# A nanobody on a HicB antitoxin, loop by loop

Our target is a HicB family antitoxin from a type II toxin-antitoxin system in Caulobacteraceae, a small protein of the kind that neutralizes a partner toxin. The binder is a nanobody, which usually meets its target through three loops, CDR1, CDR2 and CDR3, carried on a conserved framework.

Target sequence: MTHYIALIHKDNESDYGVSFPDFPGCISAGPTLEEARRMGAEALALHIEGMVEDGDAIPEPSGLDAVMHDPDNRDGVAILIPAEVKAKSVRVNVTLPQDALQAIDRYAEAHGLTRSGFLVTAARRMMEHEAA

Starting nanobody: QVQLQESGGGLVQAGGSLRLSCAASGRTDSILSMGWFRQAPGKEREFVAAVLISSGRPYYADSVKGRFTISRDNAKNTVFLQMNSLKPEDTAVYYCAGKVRERSGDRYKFSIYWGKGTQVTVSS

Predicted starting complex, target first:
């Protein structure tokens, strides 16, 4: 779970505005602070989902000092909003030896994973086992 | 539905200026923000500037800050992008974008509507 800084602005007695300095163009609003936070989190999740689908790199979170260095940000209230990167799932067909498939399914069930979840986790671990 | 119509693109020499316009029609009361993205050949689309409709607060990409100004005409549902001190690197198709908040039965959903784009070419 990664957290990004959101800036909350309220001008002219309208909705609370929400922006994300790490994601230019990701802005939202809400009628109360609580709703602005909630709706901002949904806007960020959809923005990130679109970036992932387009193959764009997801920026690392900026620190508060970096964000507040910009004078345009100083009249905002900074909050942390959690973000989850969700890759788009693609259906594929694979052929596996029957005994291997049974072992995979038994292991996955014992560990609270789906078949697909296990396969992705195992593949990622194998690829990451390469030195650093 | 929201429809976006851009205008104002063209050819200009480096150091020159252009002003882009984007008029929104349709369900304009559901628009949260309007702004501009650009895409040069072989590059990813990048954010340029946007304005929140409710507050008028502008936001800019670092690459254009100080050179570009976005503004909104409340009466016409139109946003303008004044582009000054143009550089060859600003050459791109500029797309107007409107972010709309819609209710989809369970939660708010965001939709982005795009204009057709207008070419800006900055010659050296």

Residues are numbered sequentially along each chain. How does the starting design sit? The modelling gives no settled answer: it finds no placement on the antitoxin that we can trust, so we begin without a reliable contact map. Everything here, structures and verdicts on affinity alike, is computed rather than measured, and whether any of these designs really binds is unknown.

Each round changes the parent sequence, the best design so far, by one or two mutations.

## First pass over the three loops

Round one is Lys99→Leu, at the start of CDR3. The variant is predicted to bind more weakly, so Lys99 stays. A positively charged, flexible side chain becomes a greasy one. Neither version has a trustworthy placement, so the contacts cannot tell us why.

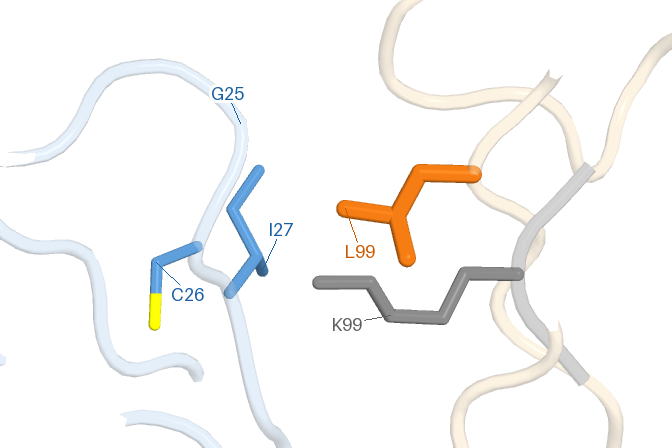
Binder mutation Lys99→Leu, with the old side chain in gray, the new one in orange and target residues Gly25, Cys26 and Ile27 in blue. These views use one predicted model apiece and draw its polar contacts as dashes; the discussion ignores those that don't recur across predictions.

Round two moves to CDR2 with Arg57→Lys. This mutation is expected to reduce affinity, and Arg57 is kept. The positive charge survives, but arginine's broad, flat head group does not. That shape may matter, though with no reliable pose on either side it is only a guess.

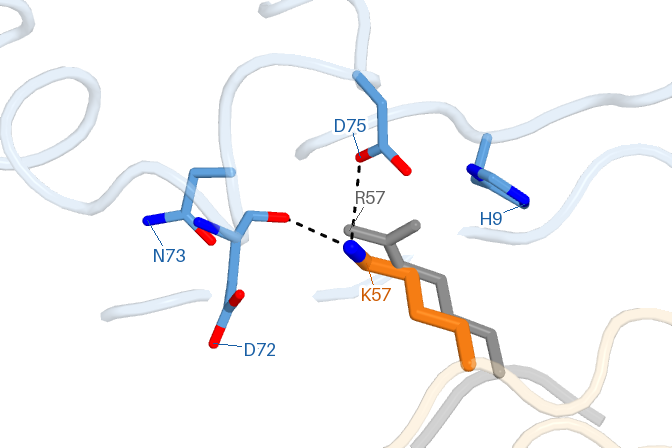
Binder mutation Arg57→Lys, drawn with target residues His9, Asp72, Asn73 and Asp75.

Round three is Leu32→Ser, in CDR1. Again the variant is predicted to bind more weakly, and the parent sequence stands. Serine is smaller and polar, so lost greasy surface is a plausible cost, but no dependable contact exists before or after to confirm it.

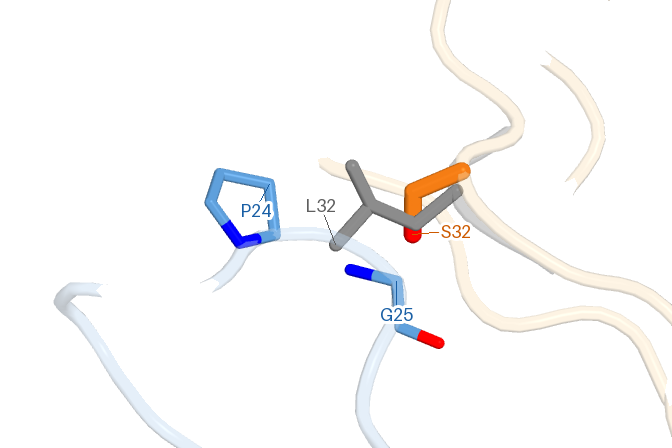
Binder mutation Leu32→Ser, the old binder laid onto the new pose, with target residues Pro24 and Gly25.

Round four pairs two CDR2 mutations, Ala50→Tyr and Ser54→Thr. Together they are expected to reduce affinity, and neither is carried forward. One puts a large aromatic ring where there was a single methyl group; the other adds only a methyl. The pair cannot tell us which one hurts, and the unsettled poses don't help.

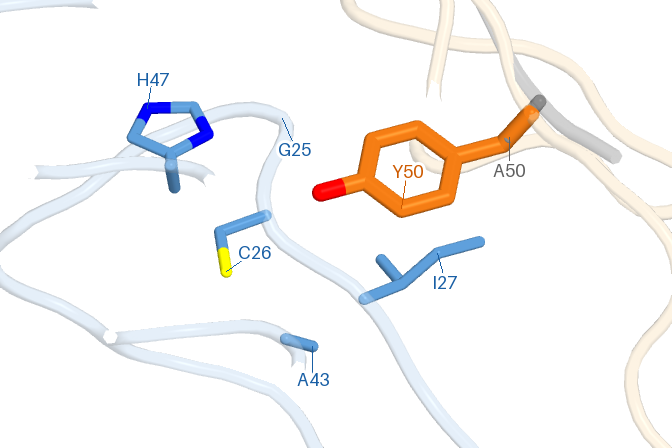
Binder mutation Ala50→Tyr, the old binder laid onto the new pose, with target residues Gly25, Cys26, Ile27, Ala43 and His47.

Round five returns to CDR3 with Lys99→Leu and Arg101→Tyr together. The double variant is predicted to bind more weakly than the parent sequence, which remains unchanged. Two positive charges disappear at once. Lys99→Leu already looked unfavorable alone, so Arg101→Tyr at least fails to rescue it; its own effect stays hidden, and the contacts are silent.

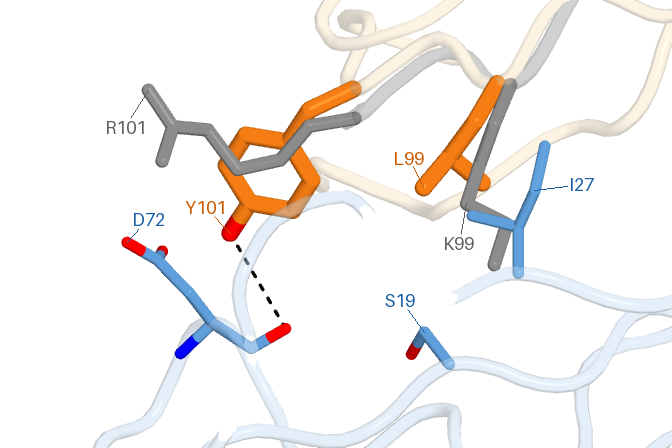
Binder mutations Lys99→Leu and Arg101→Tyr, the old binder laid onto the new pose, with target residues Ser19, Ile27 and Asp72.

Round six is Ala50→Val, a gentler enlargement at a CDR2 position we have met. It too is expected to reduce affinity, and Ala50 stays. Since both valine and the tyrosine-containing pair do worse, crowding at position 50 is a reasonable suspicion. No settled contact is available to test it.

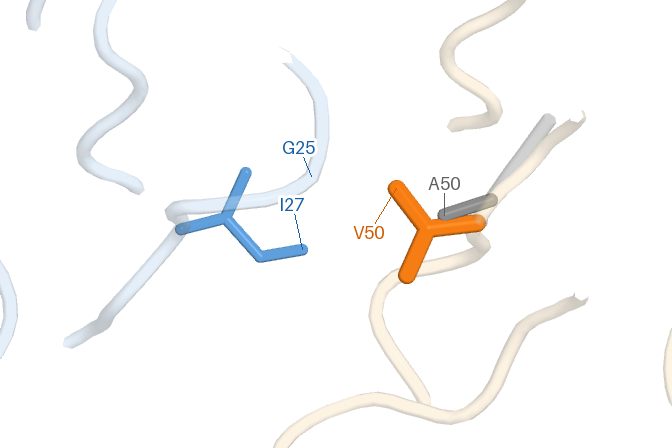
Binder mutation Ala50→Val, drawn with target residues Gly25 and Ile27.

## CDR1 and CDR2 side by side, then the middle of CDR3

Round seven combines Leu32→Ile in CDR1 with Ser54→Arg in CDR2. The pair is expected to enhance affinity, and both mutations enter the parent sequence. Now the model commits to a placement. Binder Ile32 rests against target Ser28 and Ala29, while binder Arg54 forms a salt bridge with target Asp15, a loop residue. Opposite charges make that second contact an attractive explanation, but the mutations arrive together, so neither can claim the gain.

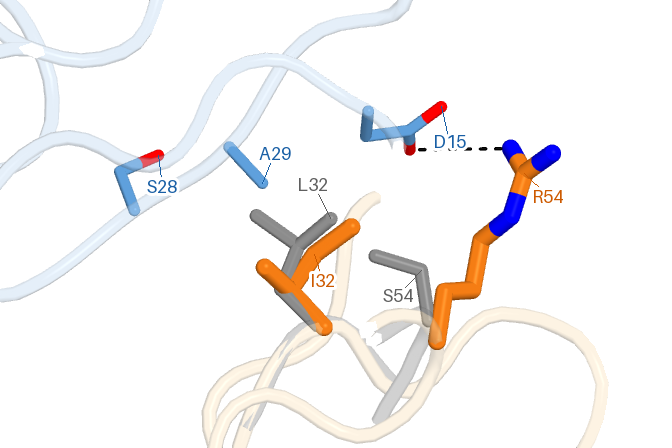
Binder mutations Leu32→Ile and Ser54→Arg, the old binder laid onto the new pose, with target residues Asp15, Ser28 and Ala29.

Round eight is Ser33→Asn, next door in CDR1. Predicted affinity is essentially unchanged, so the parent sequence keeps its serine. Ser33 sits against target Ile27; Asn33 instead uses its side chain to hydrogen-bond with that residue's backbone. One modest contact replaces another, which fits a flat result.

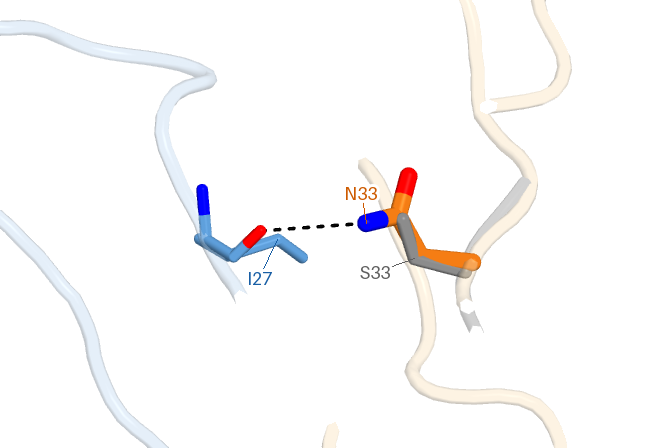
Binder mutation Ser33→Asn, drawn with target residue Ile27.

Round nine is Phe110→Leu, in CDR3. This variant is predicted to bind much more tightly, and Leu110 is carried forward. Phe110 lies against target Ser28 and the helix residues Met39, Glu42 and Ala43. Leu110 gives up Ser28, keeps the three helix neighbors, and its backbone gains a hydrogen bond to Glu42. The smaller aliphatic side chain probably suits this stretch of helix better than the ring does.

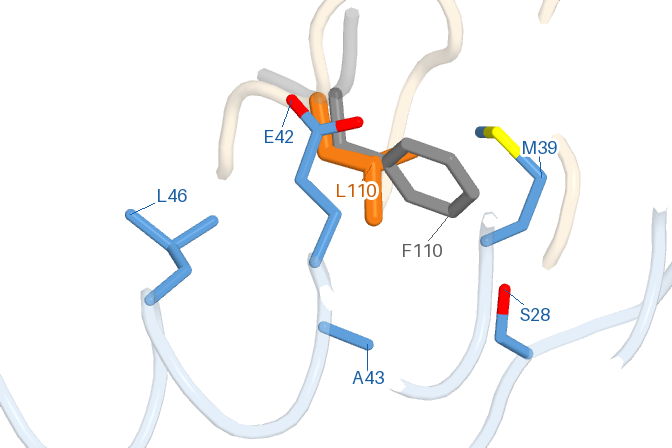
Binder mutation Phe110→Leu, drawn with target residues Ser28, Met39, Glu42, Ala43 and Leu46.

Round ten changes two of these positions, Arg54→Ser and Leu110→Tyr. The double variant is predicted to bind far more weakly, and both changes are dropped. The salt bridge to target Asp15 and the helix contacts of Leu110 all vanish, along with any reliable placement. Lost charge and an unsuitable aromatic ring could each contribute; the pair does not divide the blame.

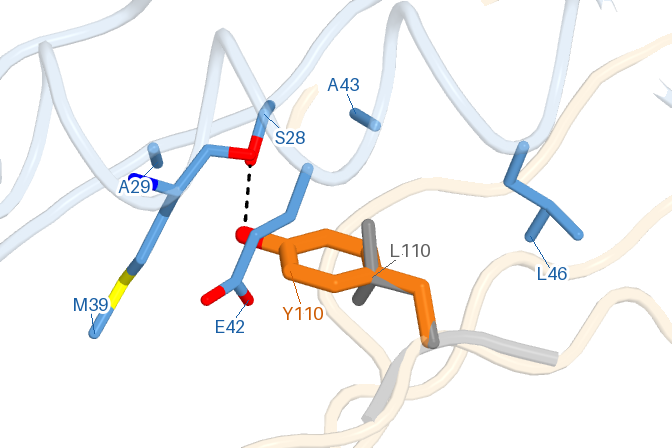
Binder mutation Leu110→Tyr, drawn with target residues Ser28, Ala29, Met39, Glu42, Ala43 and Leu46.

## CDR2 over the target's strands and acidic loops

Round eleven is Tyr59→Val, near the end of CDR2. It is expected to reduce affinity sharply, so Tyr59 remains. In the parent sequence, this tyrosine lies against target Ser19 and Ile27, both on strands. Valine lacks the broad aromatic surface, and the trusted placement disappears with it. Here a single mutation isolates the loss.

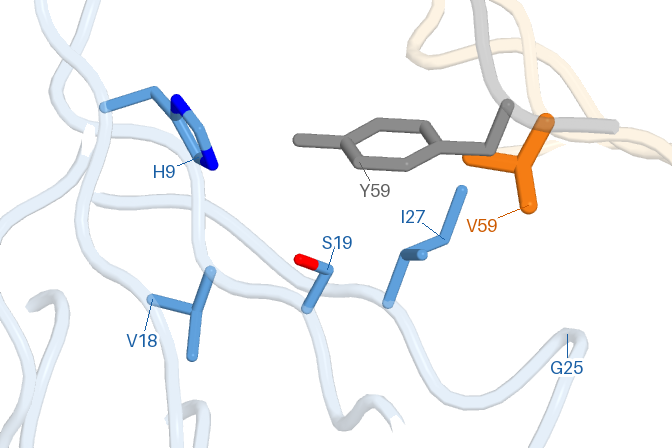
Binder mutation Tyr59→Val, drawn with target residues His9, Val18, Ser19, Gly25 and Ile27.

Round twelve is Arg57→Leu. The variant is predicted to bind far more weakly, and the arginine stays. With a settled pose we can see its work: Arg57 touches and hydrogen-bonds target His9 and forms a salt bridge with Asp75. Leu57 retains only a faint contact with His9. An uncharged side chain cannot replace the attraction to an acid.

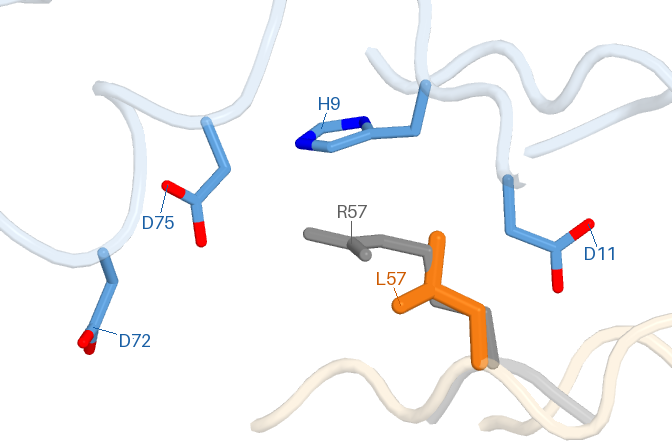
Binder mutation Arg57→Leu, drawn with target residues His9, Asp11, Asp72 and Asp75.

Round thirteen joins Leu52→Trp in CDR2 with Leu110→Ser in CDR3. Together they are expected to reduce affinity severely, and the parent sequence holds. Leu52 had been nestled against target Ile27, Ser28 and Ala29, and Leu110 against the helix. Both sets of contacts are lost. Tryptophan may be too bulky and serine too small and polar, but the round cannot separate them.

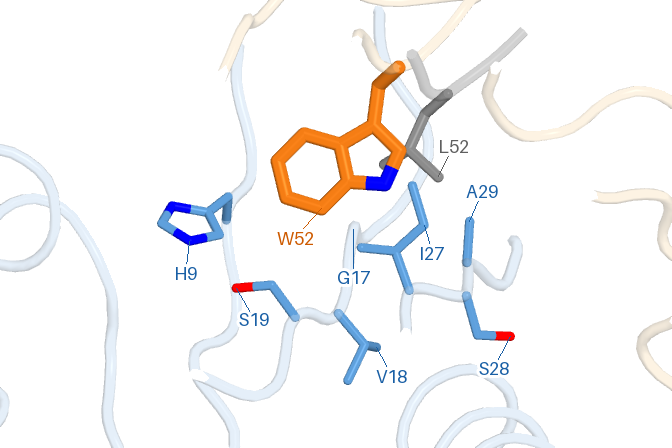
Binder mutation Leu52→Trp, drawn with target residues His9, Gly17, Val18, Ser19, Ile27, Ser28 and Ala29.

Round fourteen is Arg57→Gln, a polar replacement this time. It is predicted to bind more weakly, though the drop is smaller than with leucine. Arg57 is retained. The His9 contacts and the Asp75 salt bridge give way to a slight brush with target Asp11. Glutamine can still hydrogen-bond, but it carries no charge to meet the acids.

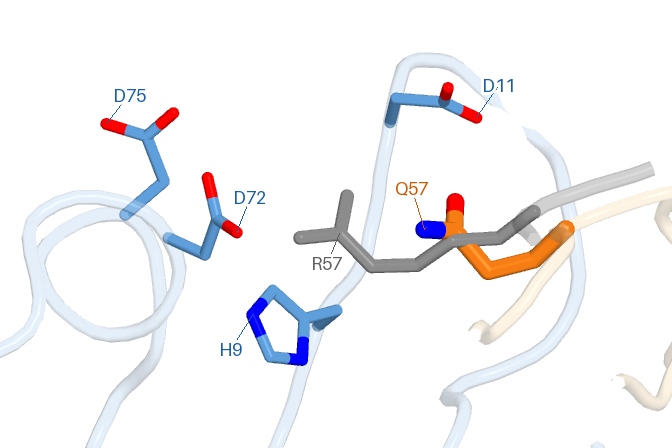
Binder mutation Arg57→Gln, drawn with target residues His9, Asp11, Asp72 and Asp75.

Round fifteen is Leu52→Phe, alone. Predicted affinity falls steeply, and Leu52 is kept. The contacts with target Ile27, Ser28 and Ala29 go, as does a dependable pose. Because nothing else changes, this round shows that even the smaller aromatic ring is costly here, probably because it fits less well than leucine.

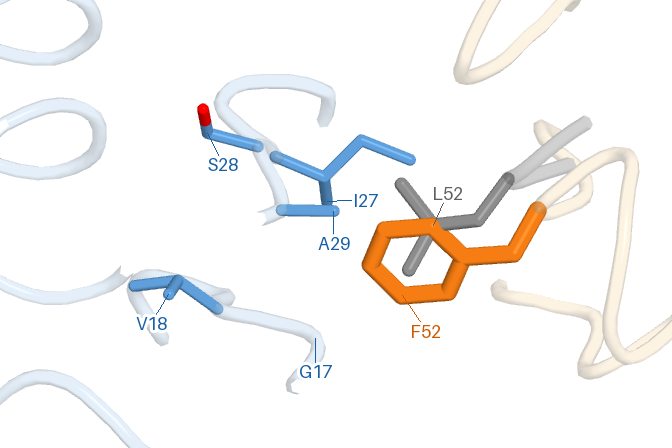
Binder mutation Leu52→Phe, drawn with target residues Gly17, Val18, Ile27, Ser28 and Ala29.

Round sixteen pairs Leu52→Asn with Arg54→Glu. The double variant is expected to bind far more weakly, and neither mutation is adopted. Leu52's greasy contacts disappear, and so does Arg54's salt bridge with target Asp15. Glutamate would bring a negative charge toward an acid, a plausible penalty, but the polar asparagine may hurt as well.

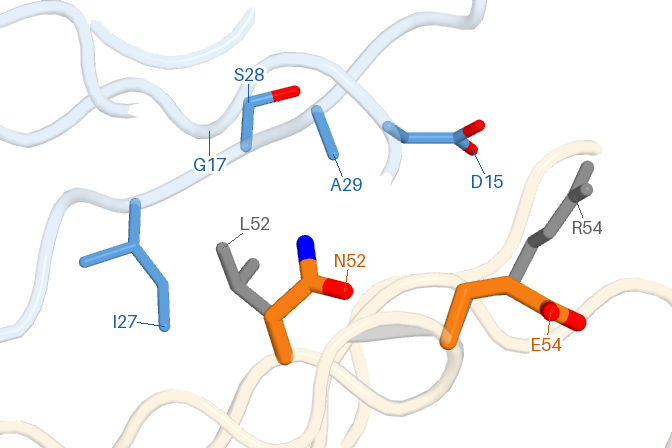
Binder mutations Leu52→Asn and Arg54→Glu, the variant laid onto the earlier design's pose, with target residues Asp15, Gly17, Ile27, Ser28 and Ala29.

## The far end of CDR3 and the center of CDR1

Round seventeen is Ile112→Arg, late in CDR3. The variant is predicted to bind more tightly, and Arg112 joins the parent sequence. Ile112 leans on target Leu46; Arg112 exchanges that for a hydrogen bond to His47. Elsewhere, binder Arg57 gains a salt bridge with target Asp11. The added polar and charged contacts may outweigh the greasy one lost.

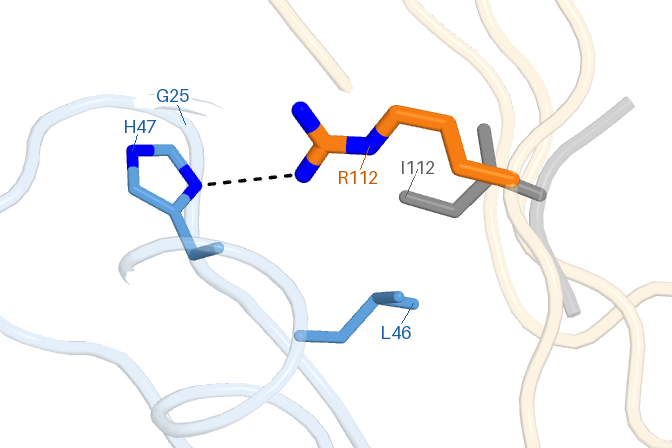
Binder mutation Ile112→Arg, drawn with target residues Gly25, Leu46 and His47.

Round eighteen combines Ser33→Asp in CDR1 with Lys109→Asn in CDR3. The pair is expected to enhance affinity, and both are carried forward. Yet Asp33 touches target Ile27 much as Ser33 does, Lys109's weak contact with Glu42 is simply lost, and Leu110's backbone hydrogen bond to Glu42 goes too. The contacts do not explain this gain, nor which mutation brings it.

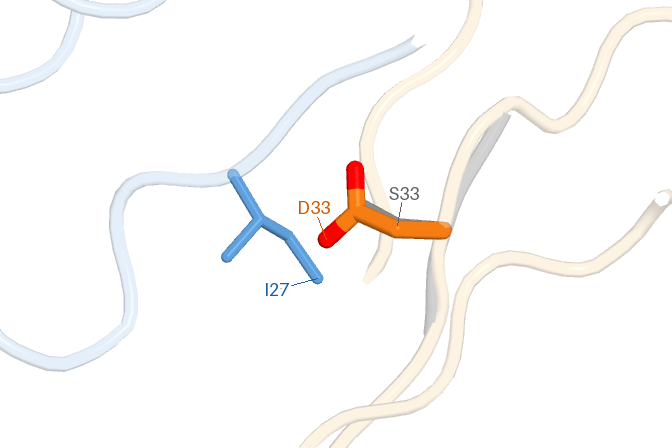
Binder mutation Ser33→Asp, drawn with target residue Ile27.

## The assembled interface

That last variant is the overall best. It differs from the start by Leu32→Ile, Ser33→Asp, Ser54→Arg, Lys109→Asn, Phe110→Leu and Ile112→Arg, and is predicted to bind much more tightly, now with a confident pose.

Final nanobody: QVQLQESGGGLVQAGGSLRLSCAASGRTDSIIDMGWFRQAPGKEREFVAAVLIRSGRPYYADSVKGRFTISRDNAKNTVFLQMNSLKPEDTAVYYCAGKVRERSGDRYNLSRYWGKGTQVTVSS

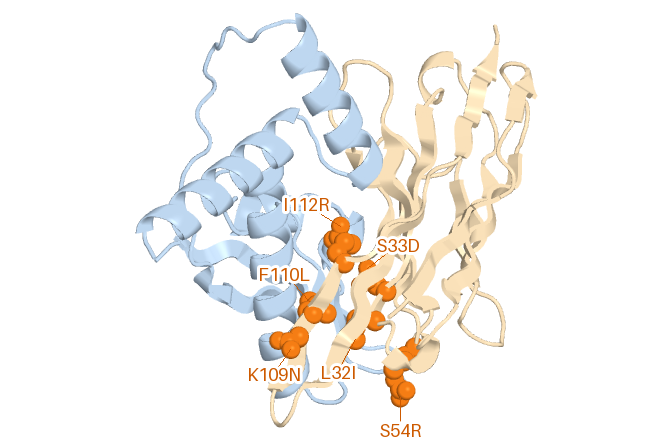
The whole final complex, with the target in pale blue, the binder in pale orange and the side chains that differ from the start as orange spheres.

## What this target wants from a binder

The predictions favor a greasy center ringed by positive charge. At position 52, leucine against target Ile27, Ser28 and Ala29 is the choice to keep: phenylalanine alone fails, and tryptophan and asparagine fail in pairs. Position 110 also favors leucine, facing the helix around Glu42 and Ala43. It clearly beats phenylalanine, while tyrosine and serine fare badly only in company. Position 59 needs its tyrosine rather than valine.

Around that center, position 57 wants arginine, which in the final model reaches His9, Asp11 and Asp75; lysine, leucine and glutamine all do worse. Arginine at 54, facing Asp15, looks favorable, though it is never tested alone. Lys99, which hydrogen-bonds the backbone of Ile27 in the final model, is better left in place than changed to leucine. Position 50 is best kept small.

Avoid bulky aromatics at 52, and be wary of negative charge near the target's acids. In the final model, binder Glu44 and Asp62 lie close to target Asp56 and Asp70, while framework Arg45 and Lys65 pair with Asp54 and Asp72. None of those four is varied here, so they are ideas to test rather than lessons learned. Asp33 is a reminder not to overextend the charge rule: it arrives in a pair that is predicted to help, for reasons the contacts leave open.